# Side-chain substitutions in a nanobody against an EthD domain-containing protein

Target, an EthD domain-containing protein: MAKLIVMYNQPSNQAGFEEYYHNVHIPLVQKLPHLTGAEVHRVSQALNTSESLFLIAELHFESPETLNLALSSPEGMEVQGDVKNLMPYLTKPPVIAIVD

Starting nanobody, numbered sequentially: QVQLVESGGGLVQAGGSLRLSCAASGFTFSKYAMGWYRQAPGKQRELVAAITSDGSTYYADFVEGRFTISRGNAKNTVYLQMNSLSVEDTAVYYCATGPLLFFAEGNAYWGQGTQVTVSS

Modelled complex:
């Protein structure tokens, strides 16, 4: 019913990004309340764009309301606050979208 | 309609204190996280503090224990107590809420801002 889509461009330090993302960031995401599913997709081709898309994460929630409750929780604050720790490996912040 | 109205800003000497308030209306205040941002001239807005619906708090590193965020759910109000102010704290302070509170562009609603000016 509601999804959080997070898109990362090609990291400036791919090995560092992947190590931190999988060992630190993903475990924080998994603590989110109301999370009904999660998918991580490595981008094989990005077409009709100048963006060097690398990885797309999808976080699934039952509704826009449960998505908001999750992001407003202590766990949600921790996940959001952790994005700054990904930035040393990235050239730009991730693009984030909420979709139905 | 959602409204956020900040108050309590002003001129204060370095080392002094101010208490900011943000009156909220138009939504179920107790269900949402609230935050304070600030913006100095020529700078990007930056998160100062956030408080979850259940009262857990977050502070930016530059706060260094000097500020306290709190909320009064009965009054639909979020507060920022600012102590030991320095000139570097001079900025417009904004109350905000939204689904991605830690990101300036992830907030759906902003107040008009209240000016805090710290003189040396």
């Amino acid at each position: 019913m509601a999804k959080l889509i997070v898109m990362y461009n090609q990291p400036s330090n791919q090995a560092g990004f992947e190590e931190y993302y999988h060992n630190v960031h993903i475990p924080l995401v998994q603590k989110l309340p109301h999370l009904t599913g999660a998918e991580v997709h490595r981008v094989s081709q990005a077409l009709n764009t100048s963006e060097s898309l690398f990885l797309i994460a999808e976080l699934h929630f039952e509704s826009p309301e449960t998505l908001n409750l999750a992001l407003s929780s202590p766990e949600g604050m921790e996940v959001q606050g952790d994005v700054k720790n990904l930035m040393p490996y990235l050239t730009k912040p991730p693009v984030i979208a909420i979709v139905d | 309609q959602v409204q956020l109205v900040e108050s309590g800003g002003g001129l204060v000497q370095a080392g002094g204190s101010l208490r900011l308030s943000c009156a909220a209306s138009g939504f179920t205040f107790s269900k949402y996280a609230m935050g304070w941002y600030r913006q100095a001239p020529g700078k990007q807005r930056e998160l100062v503090a956030a408080i979850t619906s259940d009262g857990s708090t977050y502070y930016a590193d530059f706060v260094e224990g000097r500020f306290t965020i709190s909320r009064g759910n009965a009054k639909n109000t979020v507060y920022l107590q600012m102590n030991s102010l320095s000139v570097e704290d001079t900025a417009v302070y904004y109350c905000a809420t939204g689904p991605l509170l830690f990101f300036a562009e992830g907030n759906a609603y902003w107040g008009q801002g209240t000016q805090v000016t710290v003189s040396s």

None of these binders was made or assayed; all structures and binding effects were computed.

## Trial 1

With p.Ser53Asp + p.Pro99Gly, the binder's predicted affinity fell sharply. In the parent sequence, CDR2 Ser53 had grazed target Ser72, and CDR3 Pro99 had rested against target Ile98. The variant could not be placed reliably. Trading rigid proline for glycine may have loosened CDR3, but that effect could not be separated from the new charge at 53.

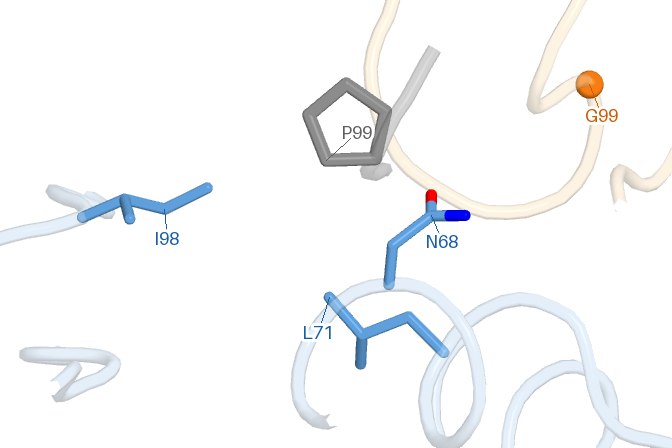
The p.Pro99Gly site, overlaid on the parent's pose, with the old residue gray, the new one orange and target Asn68, Leu71 and Ile98 blue. In every panel, a dashed line is a polar contact in that particular model; a bond that most other predictions lack is treated as absent in the text.

## Trial 2

Variant p.Phe103Ile behaved as a compromised binder in the predictions. The CDR3 phenylalanine had lain against target Gln80, Val83 and Ile96, and no trustworthy binding geometry emerged without it. Isoleucine is also hydrophobic, but its smaller, branched shape probably could not cover the same surface.

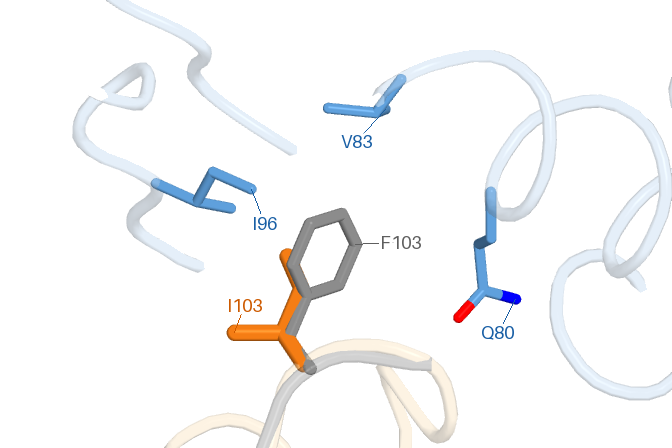
Substitution p.Phe103Ile beside target Gln80, Val83 and Ile96.

## Trial 3

Next came p.Ala50Ile + p.Thr52Ser, predicted to bind much more strongly than the parent sequence. In CDR2, Ala50 had scarcely reached target Met77, whereas isoleucine packed against its nonpolar side chain. Ser52 kept threonine's contacts with target Pro74 and Met77 but left Ser73, and binder Ser53 gained hydrogen bonds to the backbone of target Ser72.

Added bulk at 50 and reduced bulk at 52 may have seated the loop better, though neither was tested alone. This variant became the parent sequence.

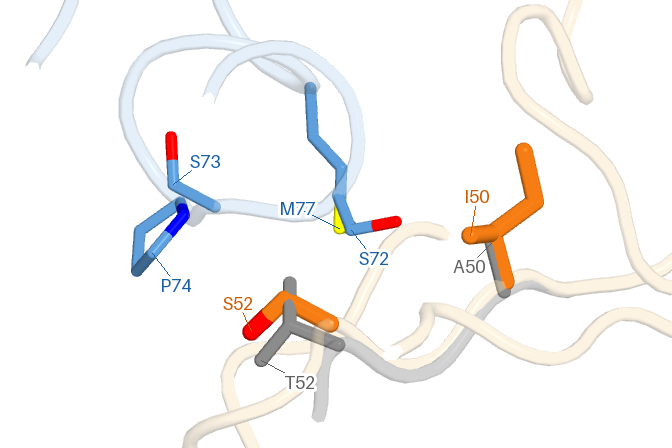
Substitutions p.Ala50Ile + p.Thr52Ser with target Ser72, Ser73, Pro74 and Met77.

## Trial 4

Substitution p.Lys31Asn left the nanobody a stronger predicted binder. CDR1 Lys31 had formed a salt bridge with target Glu65 in the starting design, but by now only leaned on target Leu69. Asparagine kept that contact and added a backbone hydrogen bond to target Asn68. Binder Ser53 also settled against target Ser72, and binder Leu100 against target Leu4 and Ile98, suggesting a closer overall fit. Asn31 was carried forward.

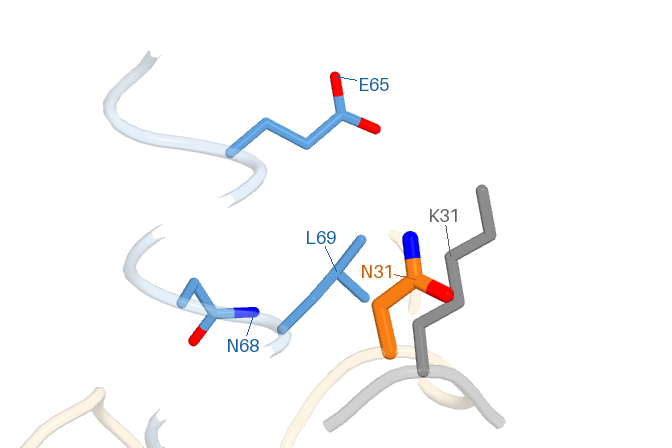
Substitution p.Lys31Asn near target Glu65, Asn68 and Leu69.

## Trial 5

The p.Ser52Ile variant's affinity was predicted to sink far below that of the parent sequence. Isoleucine touched more of the target, adding Ser72 and Ser73 to Pro74 and Met77. However, backbone hydrogen bonds vanished from binder Asn31 to target Asn68, and from binder Ala33 and Ser53 to target Ser72. The larger side chain seemed to wedge the partners apart.

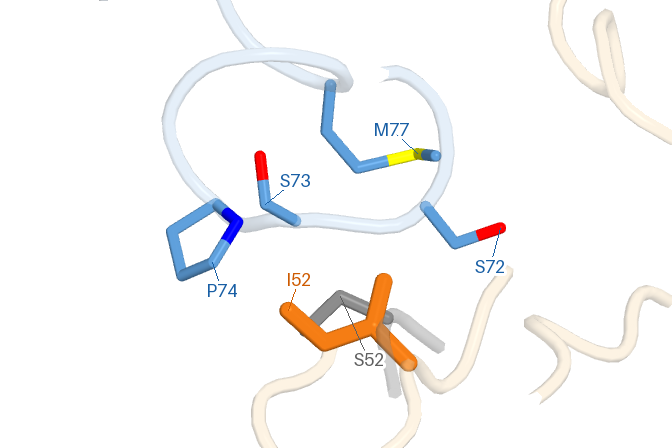
Substitution p.Ser52Ile with target Ser72, Ser73, Pro74 and Met77.

## Trial 6

With p.Asp54Gly, the computed affinity rose. The CDR2 aspartate had pressed on target Pro74, which glycine hardly reached. Binder Asn31 also lost its bond to target Asn68, and binder Leu100 its contact with target Ile96, so the contacts did not explain the gain. Removing a charge beside a nonpolar ring, or easing the loop's turn, may have helped. Gly54 joined the parent sequence.

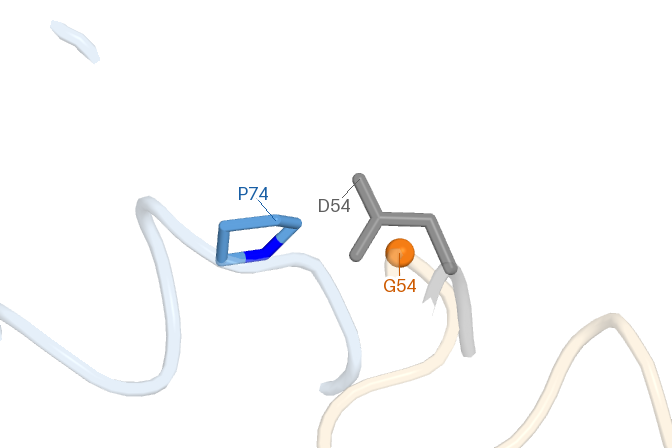
Substitution p.Asp54Gly beside target Pro74.

## Trial 7

Variant p.Ser53Met + p.Phe103Leu was modelled as a severely compromised binder. Methionine met target Leu69, Ser72 and Ser73 and kept the bond between backbones, but lost serine's side-chain hydrogen bond to target Ser72. Leucine left target Gln80 and Val83 and only brushed Ile96, while binder Pro99 disengaged from target Leu71 and Gln80. Either substitution could have been responsible.

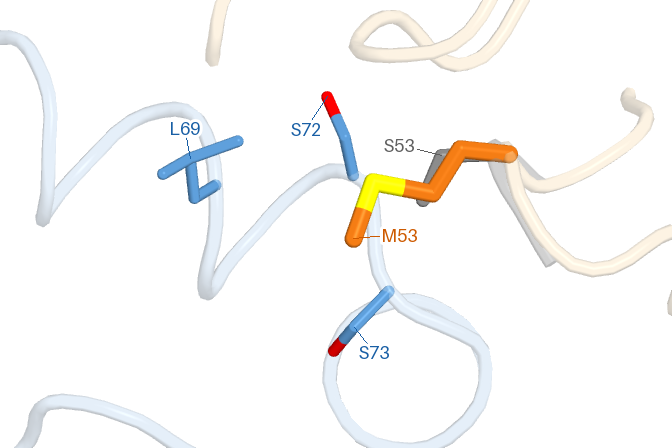
Substitution p.Ser53Met with target Leu69, Ser72 and Ser73.

## Trial 8

On evaluation, p.Tyr32Trp was expected to bind about as strongly as the parent sequence. Both aromatic side chains at this CDR1 position lay against target Asn68, and the larger one found no new partner. Tyr32 stayed.

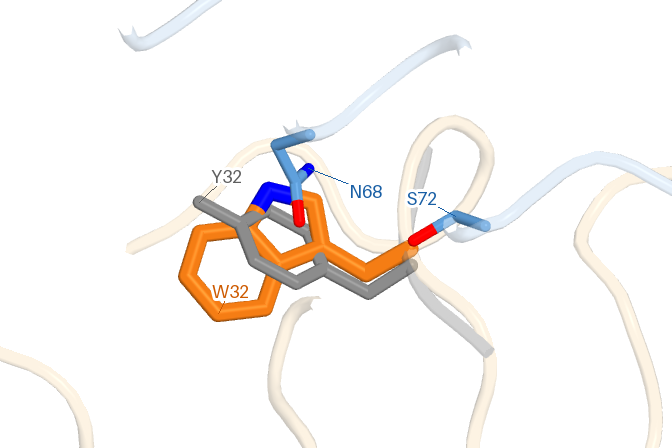
Substitution p.Tyr32Trp near target Asn68 and Ser72.

## Trial 9

The pair p.Leu100Tyr + p.Leu101His left the nanobody a far weaker predicted binder. In CDR3, Leu100 had contacted target Leu71, Gln80 and Ile98; tyrosine instead met Leu4, Leu71 and Ile96. Leu101 had made a backbone hydrogen bond to target Gln80, which histidine merely skimmed. Because histidine offers the same backbone groups, that loss suggested a shifted loop.

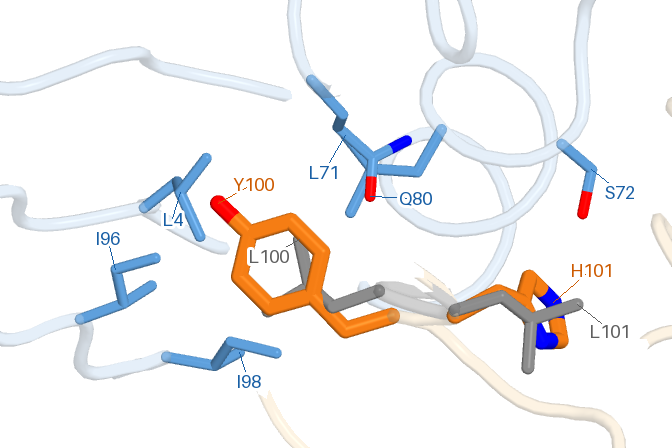
Substitutions p.Leu100Tyr + p.Leu101His with target Leu4, Leu71, Gln80, Ile96 and Ile98.

## Trial 10

The p.Leu100Tyr variant's modelled affinity sank below that of the parent sequence. Tyrosine retained target Leu71 and Gln80 but exchanged Ile98 for Ile96. Binder Pro99 lost its hold on target Leu71 and Gln80, and binder Ser56 left target Pro74. The long, polar-tipped ring probably fitted this largely aliphatic patch poorly. The steeper fall in trial 9 implied that His101 had done additional harm there.

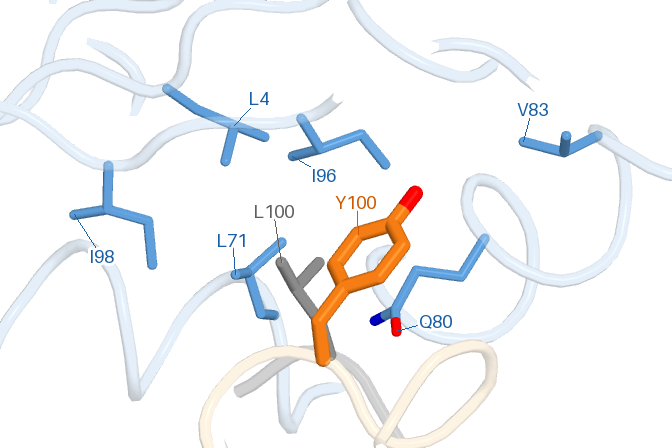
Substitution p.Leu100Tyr among target Leu71, Gln80, Ile96 and Ile98.

## Trial 11

With p.Ile50Leu, predicted affinity stayed about where it was. Leucine packed against target Met77 as isoleucine had, suggesting that nonpolar bulk mattered more here than the position of the branch. The parent sequence kept Ile50.

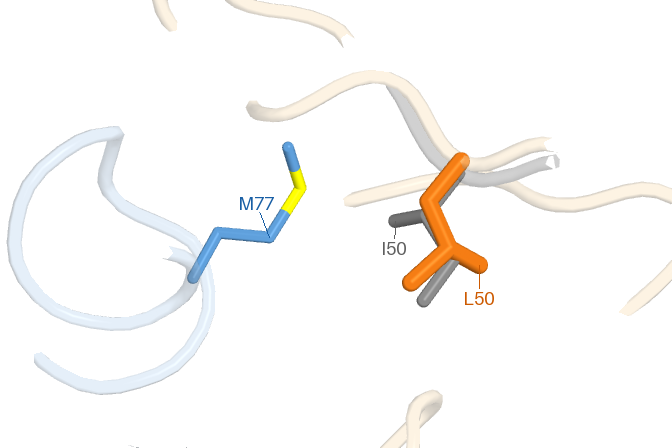
Substitution p.Ile50Leu beside target Met77.

## Trial 12

Variant p.Ala33Phe + p.Phe103Ile behaved as a much poorer binder in the calculations. CDR1 Ala33 had sat against target Ser72 and formed a backbone hydrogen bond to it, while Phe103 had covered target Gln80, Val83 and Ile96. The variant's placement was too uncertain to assign contacts. Ile103 had already been unfavorable alone in an earlier parent, and a ring at 33 may have added crowding.

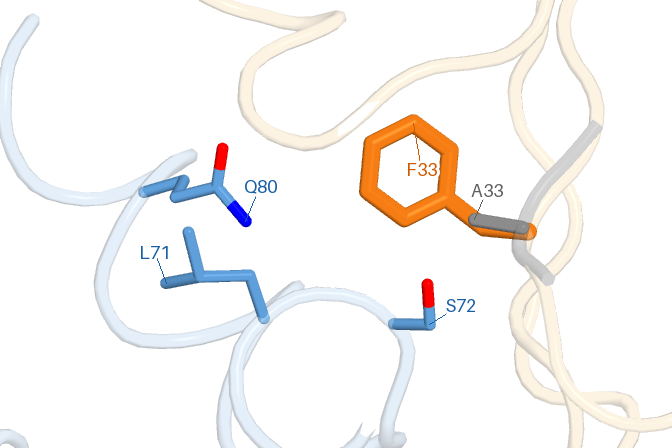
Substitution p.Ala33Phe with target Leu71, Ser72 and Gln80.

## Trial 13

Next, p.Tyr58Ile was predicted to bind more weakly than the parent sequence. CDR2 Tyr58 had made only glancing contact with target Met77 and Lys84. Isoleucine packed against that methionine, which also gained binder Ala33 as a partner but lost binder Ser52. This rearrangement did not clearly account for the decline.

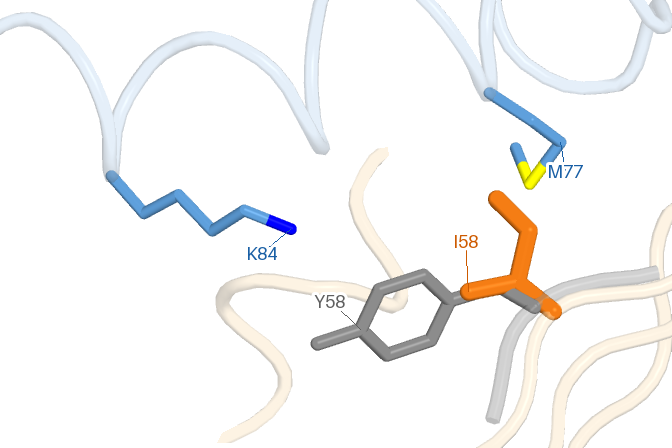
Substitution p.Tyr58Ile near target Met77 and Lys84.

## Trial 14

Substitution p.Tyr58Trp left the nanobody an about equally good binder by prediction. Tryptophan engaged target Met77 more fully than tyrosine had, while binder Ser56 lost contact with target Pro74. Together with trial 13, this hinted that position 58 preferred an aromatic ring. Tyr58 was retained.

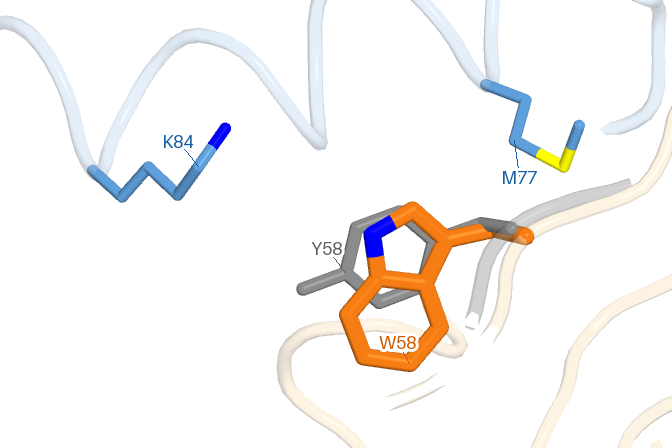
Substitution p.Tyr58Trp near target Met77 and Lys84.

## Trial 15

The p.Ala33Ser + p.Ser56Glu variant's affinity was expected to drop below that of the parent sequence. Ser33 preserved the packing and backbone hydrogen bond with target Ser72, and CDR2 Glu56 still met target Pro74, so the contacts offered no explanation. Partly burying a new hydroxyl or carboxylate may have carried a cost.

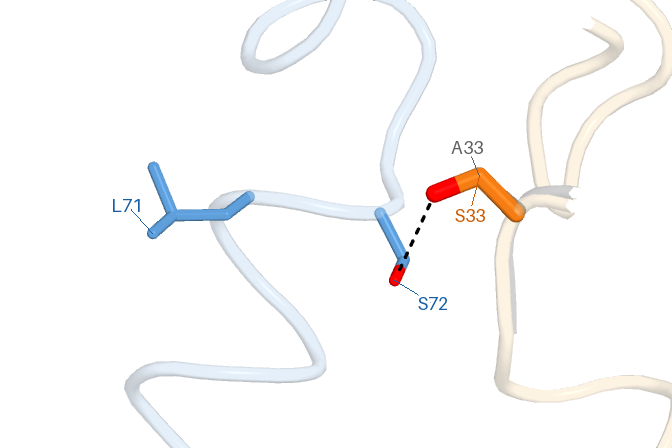
Substitution p.Ala33Ser beside target Leu71 and Ser72.

## Trial 16

With p.Leu100Val + p.Leu101Trp, the computed affinity fell. Valine reached only target Ile96, giving up Leu71, Gln80 and Ile98, while Trp101 kept the backbone hydrogen bond to target Gln80. Binder Ser52, Ser56 and Phe103 lost contact with target Met77, Pro74 and Gln80, respectively. Valine may have been too short, although the bulky tryptophan could also have disturbed the fit.

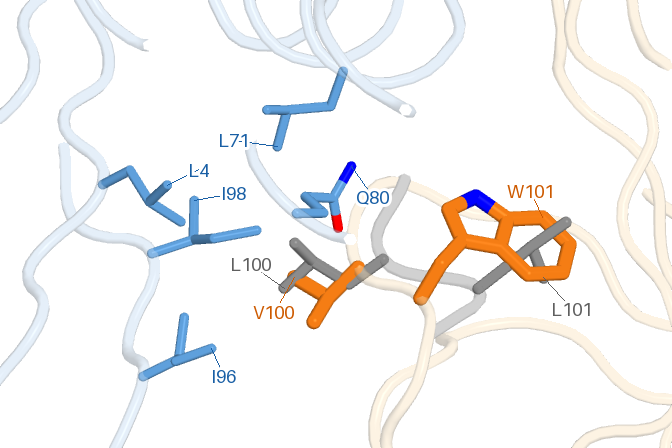
Substitutions p.Leu100Val + p.Leu101Trp with target Leu71, Gln80, Ile96 and Ile98.

## Trial 17

Variant p.Asn31Ile + p.Gly54Asp was modelled as a heavily compromised binder. Isoleucine rested on target Leu69 as asparagine had, and aspartate restored packing against target Pro74. Binder Leu100 regained target Ile96, but binder Pro99 lost target Leu71 and its backbone hydrogen bond to target Gln80. Reversing trial 6 probably contributed, while the share of Ile31 remained unknown.

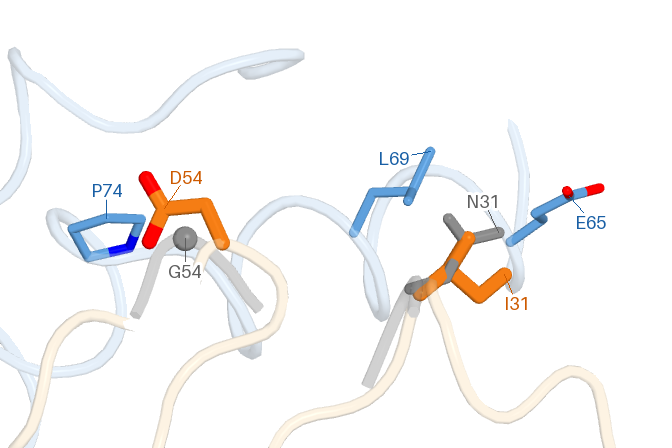
Substitutions p.Asn31Ile + p.Gly54Asp with target Glu65, Leu69 and Pro74.

## The final design and the target's preferences

The best design, from trial 6, carried p.Lys31Asn + p.Ala50Ile + p.Thr52Ser + p.Asp54Gly and was predicted to bind far more strongly than the starting nanobody, through a confidently modelled interface.

Final sequence: QVQLVESGGGLVQAGGSLRLSCAASGFTFSNYAMGWYRQAPGKQRELVAIISSGGSTYYADFVEGRFTISRGNAKNTVYLQMNSLSVEDTAVYYCATGPLLFFAEGNAYWGQGTQVTVSS

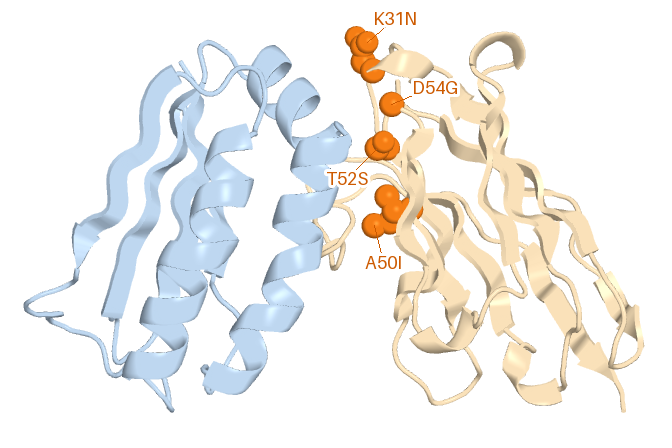
The final complex, with the target pale blue, the binder pale orange and side chains that differ from the start as orange spheres.

The predictions favored a hydrophobic CDR3. Binder Pro99 and Leu100 covered target Leu71 and Ile98, Phe102 lay over target Met77, Gln80 and Gly81, and Phe103 spanned target Gln80, Val83 and Ile96. Backbone hydrogen bonds tied binder Pro99 and Leu101 to target Gln80.

In CDR2, they favored isoleucine or leucine at 50 against target Met77, a small serine at 52, glycine at 54 and an aromatic ring at 58, with Ser53 hydrogen-bonded to target Ser72. In CDR1, they favored asparagine over lysine at 31, accepted tyrosine or tryptophan at 32, and kept Ala33 close against target Ser72.

The clearest choices to avoid were isoleucine at 52, 58 or 103, aspartate at 54 and tyrosine at 100. Extra contact alone was a poor guide: variants that gave up the hydrogen bonds to target Ser72 or Gln80 were predicted to bind more weakly, even when they gained new packing.